Interviewer: A tryptophan sits beside a proline in a loop of our target, a DUF3990 domain-containing protein from a Poribacteria bacterium.

The target sequence: MYLYHGSKQSFPTLKKRQAHAPPGRPPEEALDAIYLTPDFLFAFACAARPPGTSDMDLIKRLISFDNPDQFDPDETVYIYFVDLTKISDDKKIYIDPWQVAVTENEIIPDKVETYKAGDLWKYYRLVDNWD

The starting minibinder: LAFLVDIDGDDATLFLPPNYRPRERERRRVRDDDGRAMWEVTWDVTPVDNPDVVHEVRVLFYDDGDDPPAASAGLVELEVDGEPVVRPSPAYFN

This is the structural model for those sequences.
Amino acid sequence: MYLYHGSKQSFPTLKKRQAHAPPGRPPEEALDAIYLTPDFLFAFACAARPPGTSDMDLIKRLISFDNPDQFDPDETVYIYFVDLTKISDDKKIYIDPWQVAVTENEIIPDKVETYKAGDLWKYYRLVDNWD
Amino acid sequence: LAFLVDIDGDDATLFLPPNYRPRERERRRVRDDDGRAMWEVTWDVTPVDNPDVVHEVRVLFYDDGDDPPAASAGLVELEVDGEPVVRPSPAYFN
């Protein structure tokens, strides 16, 4: 099983870093860790999103941006692939069905794929009202 | 309860911490209102140190047919103990 990490930056390896989460989120979302997901499209949206906050429905594939006019469809997005079985059980913190925090200092990805941020619209629909 | 769901074609797998044990209870084929094929899979998830506690995990997902091509999560519904699972804010993935 692959887990994914999405970024606008090209890395030779994934390195843990201090995460930050809004108030009211579980403390496991704000660890010094490498965050991975089994959901390729979630990793993609995390990489492709403009600056600011984004909200997602990961079932219906709906997305909203605080700053939708800052979305750049021509930006390069990198999707890093990591084999879950290569990560020791004591280095994985399962948060929810979309999130694993990995406490290793560094992970060598199994492969990297590149995309354009504009490919987001093949899978997600932009919304401005969740009701 | 924390776990990952992997949907690969017509199969769904739970990945859990070592202190939980999944057991598939049932699996059935269903269709949405447009006739699109789906799978509904239900697990009993039991803590190893307290087997009298049983969590129900239910996943509804699209069959890996022609549409959509390999959207890695064809997930339609995800419930734990009859409640929808809260999805993350992506803000911390910066």
């Amino acid at each position: 099983m692959y887990l994914y990490h999405g970024s606008k930056q090209s890395f030779p390896t994934l390195k843990k870093r201090q995460a930050h989460a809004p108030p009211g989120r579980p403390p496991e979302e704000a660890l010094d860790a490498i965050y991975l997901t089994p959901d390729f499209l979630f990793a993609f949206a995390c990489a492709a999103r403009p600056p600011g906050t984004s909200d997602m429905d990961l079932i219906k594939r709906l997305i909203s941006f605080d700053n939708p006019d800052q979305f750049d469809p021509d930006e390069t997005v990198y999707i890093y692939f990591v084999d879950l079985t290569k990560i020791s059980d004591d280095k994985k913190i399962y948060i929810d069905p979309w999130q694993v925090a990995v406490t290793e200092n560094e992970i060598i990805p199994d492969k990297v794929e590149t995309y354009k941020a504009g490919d987001l619209w093949k899978y997600y629909r932009l919304v401005d009202n969740w009701d | 309860l924390a776990f990952l769901v992997d949907i690969d074609g017509d199969d769904a797998t739970l990945f859990l911490p070592p202190n939980y044990r999944p057991r598939e209870r049932e699996r059935r084929r269903v269709r949405d209102d447009d006739g699109r094929a789906m799978w509904e899979v239900t697990w009993d998830v039991t803590p190893v140190d307290n087997p009298d506690v049983v969590h129900e995990v239910r996943v509804l997902f699209y069959d890996d047919g022609d549409d959509p091509p390999a959207a890695s999560a064809g997930l339609v519904e995800l419930e734990v103990d009859g409640e929808p699972v809260v999805r993350p804010s992506p803000a911390y993935f910066n």

Designer: Every structure and binding verdict here comes from computation, not experiment.

Interviewer: How would you describe the impact of phenylalanine in place of the binder's Asp6 and lysine in place of Leu78, both in strands?

Designer: Negative, most likely. Neither this variant nor the start docks convincingly, so contacts cannot explain it. The start remains the parent sequence, which only improved variants replace.

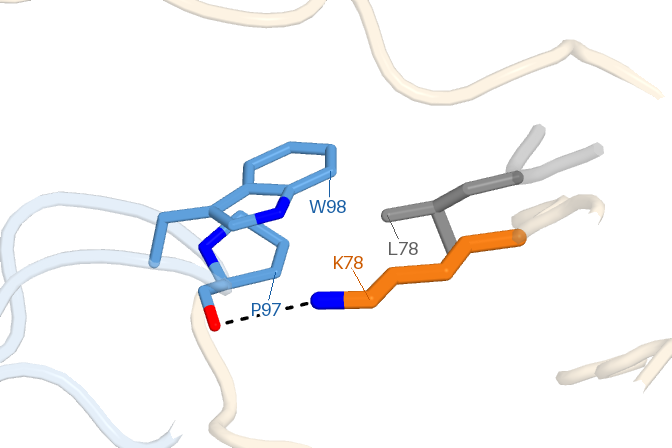
Lysine in place of Leu78 near target Pro97 and Trp98, with the old side chain gray, the new orange and target residues blue. The close-ups each come from a single predicted structure, whose polar contacts are dashed; the text follows the consensus of the predictions, so the two can differ.

Interviewer: True or false: leucine in place of helix residue Ala70, with glutamine in place of terminal Asn94, weakens binding.

Designer: False; predicted binding strengthens, and both stay. A credible pose appears, with Leu70 against target Phe40, Leu41 and Tyr123, and Gln94's backbone hydrogen-bonded to target Arg17. Covering that hydrophobic patch may help.

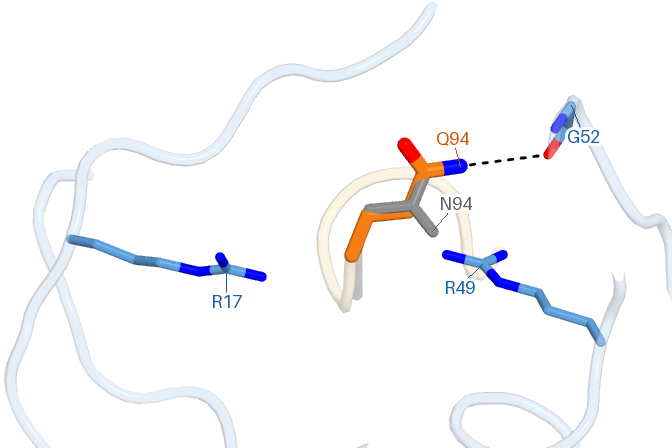
Glutamine in place of Asn94, near target Arg17 and Arg49.

Interviewer: Next come histidine in place of Leu16, glutamine in place of Pro88 and serine in place of Tyr92. On the target, the leucine grazes Tyr94, the proline meets Phe42 and Trp98, and the tyrosine meets Tyr35. Keep or toss?

Designer: Toss; modelled binding worsens sharply. No reliable pose remains, perhaps because these loops lose nonpolar surface.

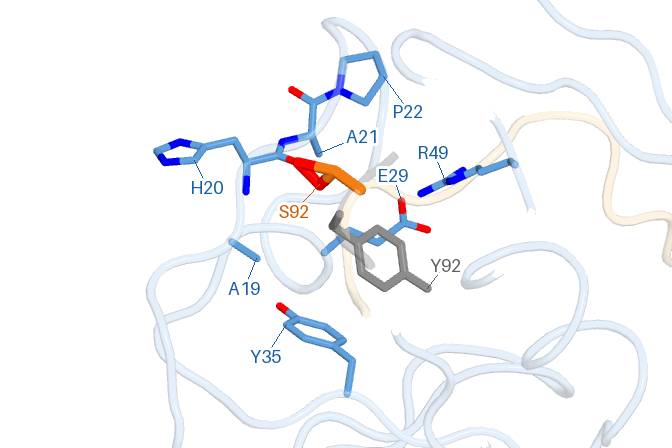
Serine in place of Tyr92, near target Glu29 and Tyr35.

Interviewer: What do valine in place of Asp6 and serine in place of Val86 do to affinity? The aspartate touches target Met1, while Val86 brushes target Trp98.

Designer: Raise it, the predictions say, so both carry forward. Val6 adds target Pro38, and binder Val5 gains a backbone hydrogen bond to target Pro97. Valine favors strands and may settle this one against the target.

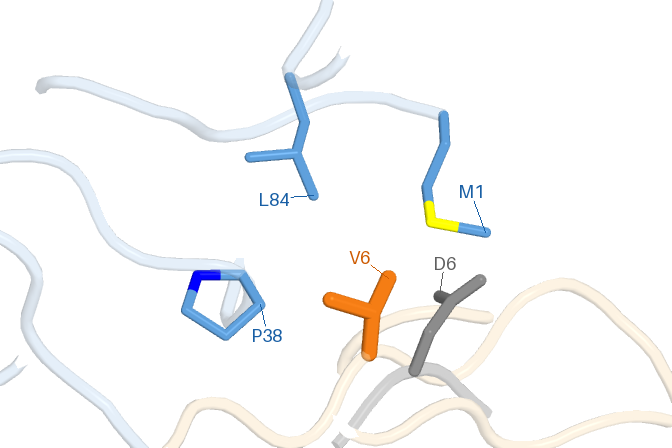
Valine in place of Asp6, near target Met1 and Pro38.

Interviewer: What is the impact of leucine in place of Phe15 and methionine in place of Arg87? The phenylalanine contacts target Met1, Leu84 and Tyr94; the arginine skims the strand around target Asp57.

Designer: Positive, most likely, and both stay. Leu15 gives up target Tyr94, but Met87 lies against target Asp57, Leu58, Ile59 and Trp98. That closer packing may explain the gain.

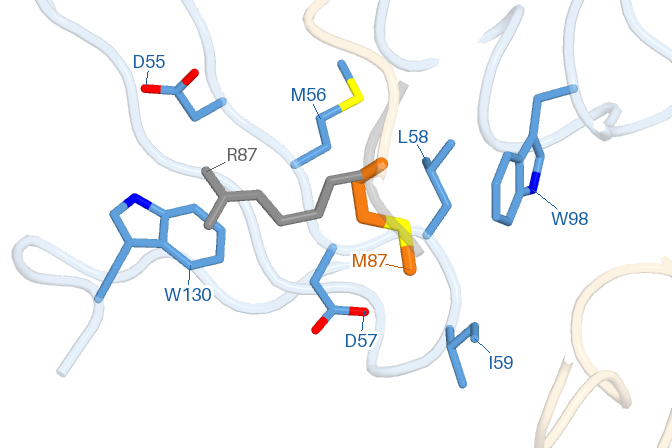
Methionine in place of Arg87, near target Leu58 and Trp98.

Interviewer: Take proline in place of Phe3, methionine in place of Leu16 and glutamate in place of Tyr92. The phenylalanine rests on target Pro97; the others make only glancing contacts. True or false: binding weakens.

Designer: False; predicted binding barely shifts, so the parent sequence stands. Pro3 only grazes the target, while Glu92 settles against target His20. Losses and gains may cancel.

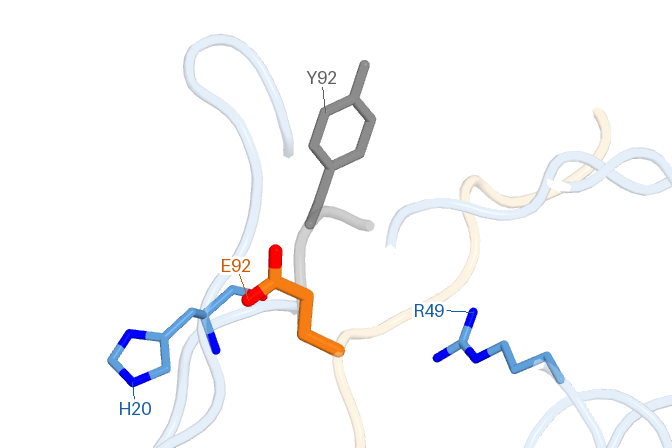
Glutamate in place of Tyr92 near target His20 and Arg49, with the old binder overlaid on the new pose.

Interviewer: Isoleucine in place of both Phe3 and Leu4: keep or toss? That strand leucine nestles among target Pro38, Tyr94, Trp98 and Val100.

Designer: Toss; computed binding is far worse, with no dependable pose. Isoleucine branches nearer the backbone and may fit Leu4's pocket poorly, though either edit could be responsible.

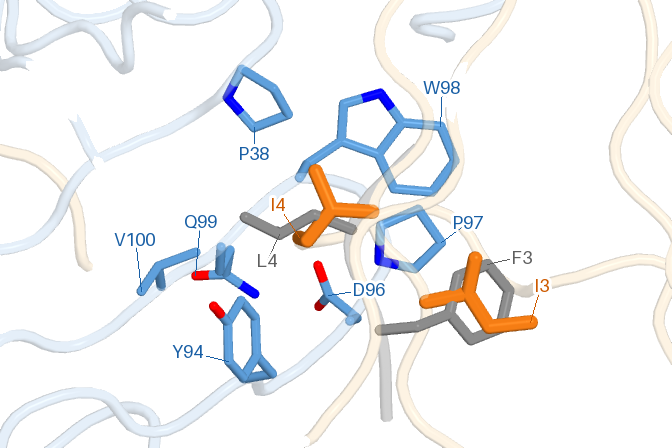
Isoleucine in place of Phe3 and Leu4, near target Pro38, Tyr94 and Pro97.

Interviewer: What happens to affinity with isoleucine in place of Pro18, aspartate in place of Ser72 and phenylalanine in place of Tyr92? The proline touches target Asp89; the others brush target Arg61 and His20, respectively.

Designer: It is predicted to fall. Asp72 forms a salt bridge with target Arg61 and Phe92 reaches target Phe42, but Ile18 loosens, and binder Pro69 and Leu70 lose target Tyr4 and Leu41. Those losses may outweigh the gains.

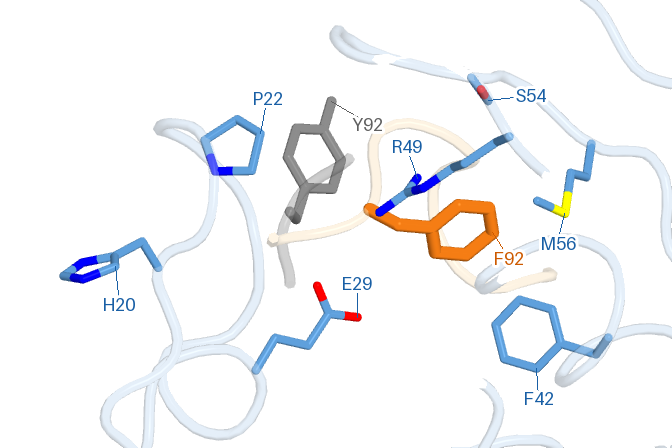
Phenylalanine in place of Tyr92, near target Phe42 and Arg49.

Interviewer: How would you rate phenylalanine in place of Pro17, valine in place of Pro69 and tyrosine in place of Ala73? Their present target partners include Tyr94, Phe40 and Leu41, respectively.

Designer: Strongly negative, most likely. Val69 takes over the hydrophobic patch, Leu70 loses target Phe40, and Tyr73 finds no stable partner. Removing the proline before the helix may shift it.

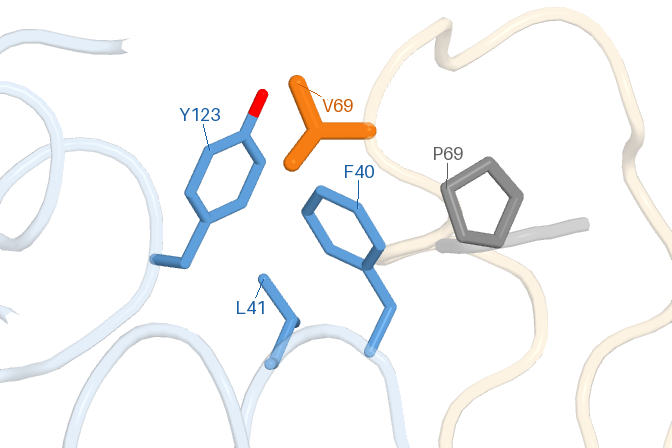
Valine in place of Pro69 near target Phe40, Leu41 and Tyr123, with the old binder overlaid on the new pose.

Interviewer: Now glutamate in place of Asp8, arginine back in place of Met87 and alanine in place of Pro88. The aspartate has no lasting contact; the others both touch target Leu58 and Trp98. Keep or toss?

Designer: Keep all three; predicted binding improves. Arg87 and Ala88 hydrogen-bond to target Met56's backbone, and binder Ser86 bonds to target Asp57 and Leu58. Alanine has the backbone NH that proline lacks, which may let this loop pair with the target strand and make arginine useful again.

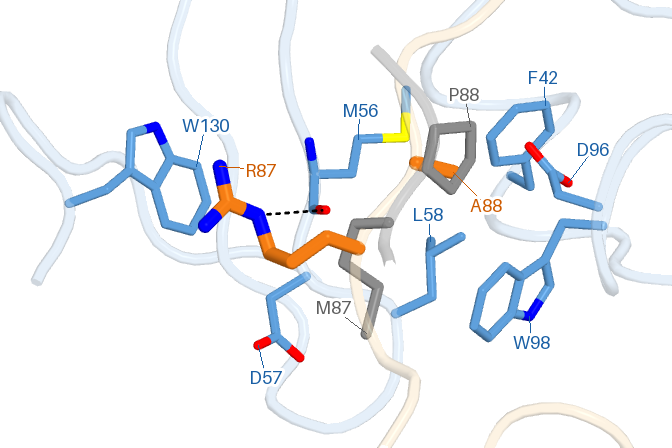
Alanine in place of Pro88 and arginine in place of Met87, near target Met56 and Asp57.

Interviewer: What do leucine in place of Val6 and glycine in place of Ala91 do to affinity? The valine touches target Met1 and Pro38; the alanine meets target Tyr35, its backbone bonding to target Arg49 and Gln99.

Designer: Reduce it, by prediction. Gly91 loses those contacts, perhaps through added flexibility. Leu6 reaches target Leu84, but Val5's bond to target Pro97 breaks.

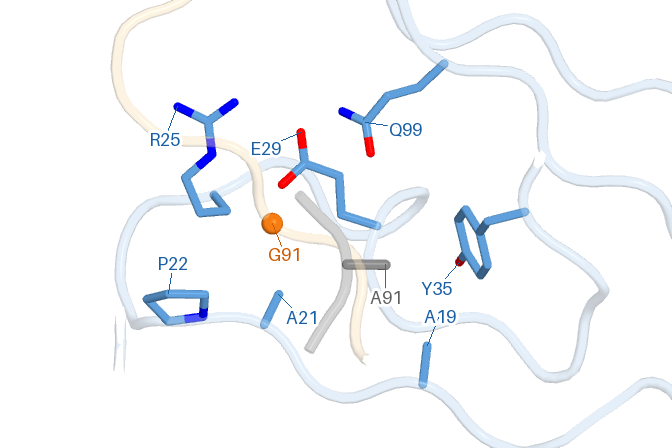
Glycine in place of Ala91, near target Tyr35 and Gln99.

Interviewer: True or false: leucine in place of Val5, which makes that bond, and glutamate in place of Leu70, on the hydrophobic patch, weaken binding.

Designer: False; modelled binding hardly moves, and neither is adopted. Leu5 retains the backbone bond. Glu70 leaves the patch, but binder Pro68 and Pro69 pick up target Phe40 and Tyr123, plausibly compensating.

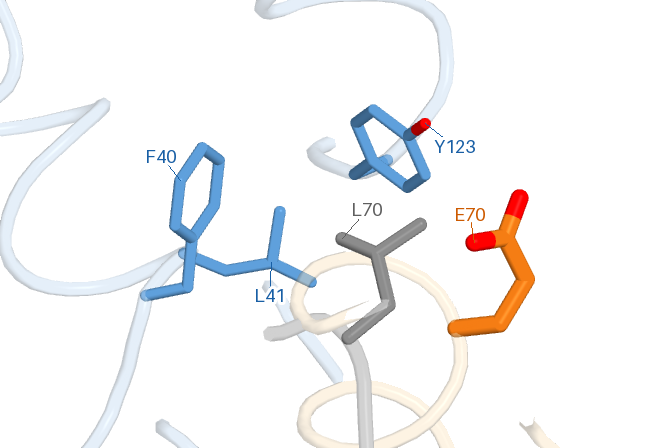
Glutamate in place of Leu70, near target Phe40, Leu41 and Tyr123.

Interviewer: What is the impact of isoleucine in place of Leu70, leucine in place of Ser89 and valine in place of Ala91? The serine hydrogen-bonds to target Asp55 and, like the alanine, to target Gln99.

Designer: Negative, most likely. Ile70 holds most of the patch, but Leu89 and Val91 trade their hydrogen bonds for contact with target Arg25 and Pro22. Larger side chains may lift the loop away.

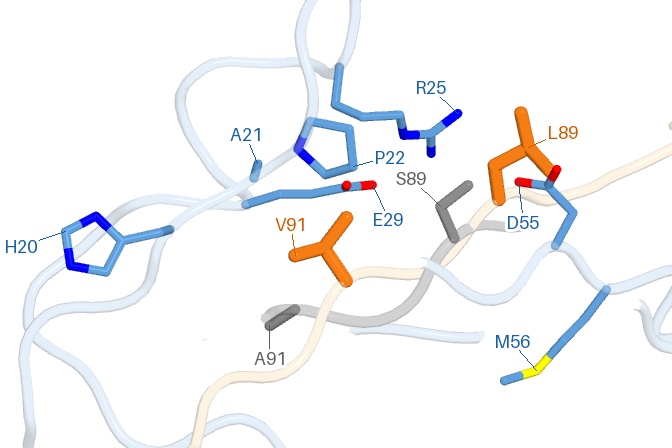
Valine in place of Ala91 and leucine in place of Ser89, near target Pro22, Arg25 and Asp55.

Interviewer: Proline in place of Ala2, which lies on target Tyr94 and Ile95, and aspartate back in place of Val6: keep or toss?

Designer: Toss; expected binding drops steeply. Pro2 loses target Ile95, Asp6 loses target Pro38, and binder Val5's backbone bond goes. The first strand seems to slip.

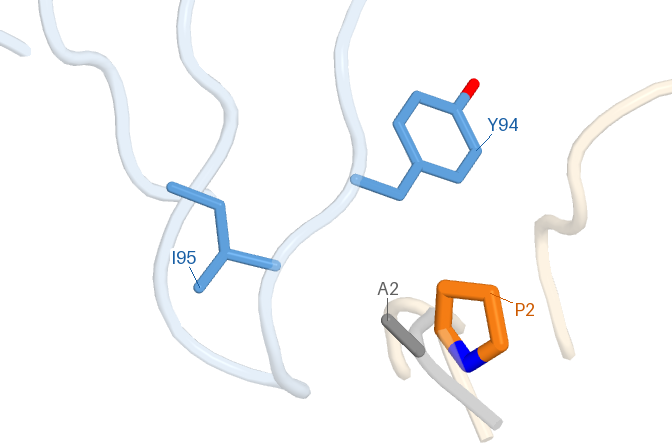
Proline in place of Ala2, near target Tyr94 and Ile95.

Interviewer: Consider proline in place of Ala73, arginine in place of Leu78 and valine in place of Phe93. On the target, the alanine grazes Leu41, the leucine covers Pro97 and Trp98, and the phenylalanine spans Arg17 to Ala19 and Tyr35. What happens to affinity?

Designer: It falls greatly in the prediction. Val93 retains only target Tyr35, and although Arg78 keeps its partners, binder Val5's bond disappears. Lost ring packing and a proline-strained helix could both contribute.

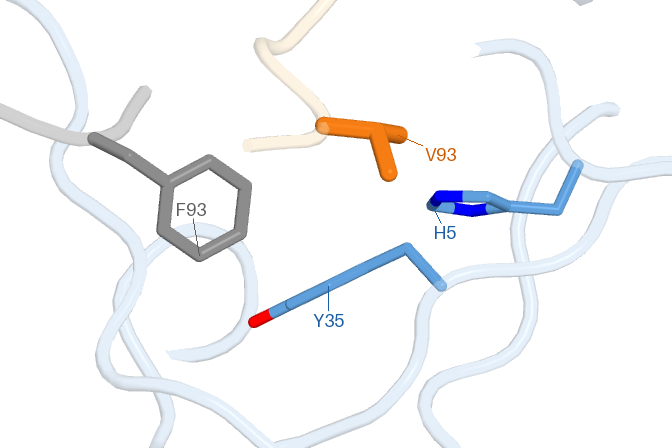
Valine in place of Phe93 near target His5 and Tyr35, with the old binder overlaid on the new pose.

Interviewer: How would you describe tyrosine in place of the pocket-filling Leu4, with asparagine in place of Tyr92, now against target His20 and Thr53?

Designer: Very negative, most likely. Tyr4 hydrogen-bonds to target Val100 but loses target Trp98, and binder Val5's bond is gone. Asn92 merely brushes target Arg49. The new ring may be too large for the pocket.

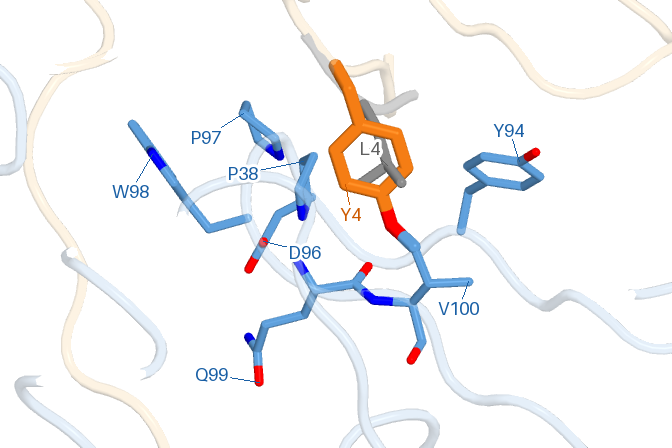
Tyrosine in place of Leu4, near target Trp98 and Val100.

Interviewer: True or false: phenylalanine in place of both Val6 and Leu15, which share target Met1, weakens binding.

Designer: True; predicted binding is much weaker. Phe6 adds target Leu3 and Leu84, yet binder Leu4 loses target Trp98 and Gln99, and binder Val5's bond breaks. The rings may wedge the strand out of position.

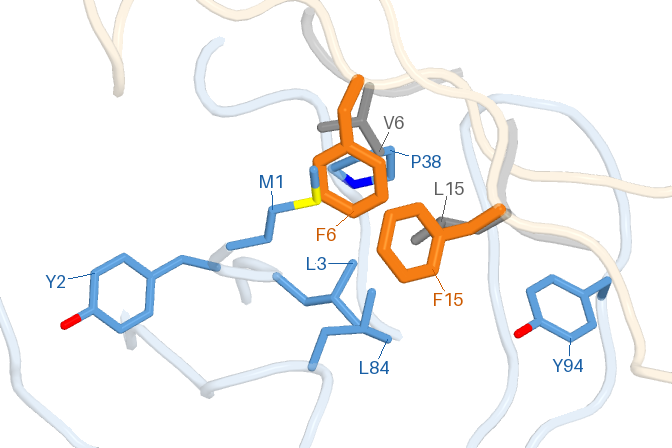
Phenylalanine in place of Val6 and Leu15, near target Met1, Pro38 and Leu84.

Interviewer: Which design comes out best?

Designer: The variant that introduces Glu8 and Ala88 and restores Arg87, while inheriting Val6, Leu15, Leu70, Ser86 and Gln94. It has a confidently modelled interface and is predicted to bind far better than the start.

Its sequence: LAFLVVIEGDDATLLLPPNYRPRERERRRVRDDDGRAMWEVTWDVTPVDNPDVVHEVRVLFYDDGDDPPLASAGLVELEVDGEPVSRASPAYFQ

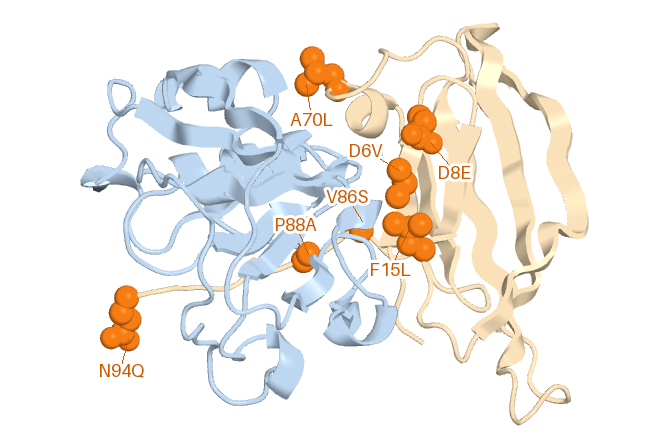
The final complex, with the target pale blue, the binder pale orange and side chains that differ from the start as orange spheres.

Interviewer: What does this target want from a binder?

Designer: The edits come in groups, so individual preferences are inferences. The predictions favor modest aliphatic side chains on the binder's first two strands: Leu4 in the pocket beside target Trp98, with Val6 and Leu15 over target Met1. Position 5 bonds to target Pro97 through its backbone and accepts valine or leucine. Every variant that loses that bond fares worse.

They also favor a binder loop that follows target Asp55 to Leu58, with hydrogen-bonding serines at 86 and 89, small alanines at 88 and 91, and Pro90 against target Phe42. Beyond it, Phe93's ring covers target Tyr35, while position 92 seems to tolerate glutamate. Binder Pro69 and Leu70 supply nonpolar cover around target Phe40, though neighboring prolines can apparently stand in for the leucine.

The predictions discourage isoleucine or tyrosine at binder position 4, aspartate or extra bulk at 6, and new contacts bought at the cost of backbone hydrogen bonds.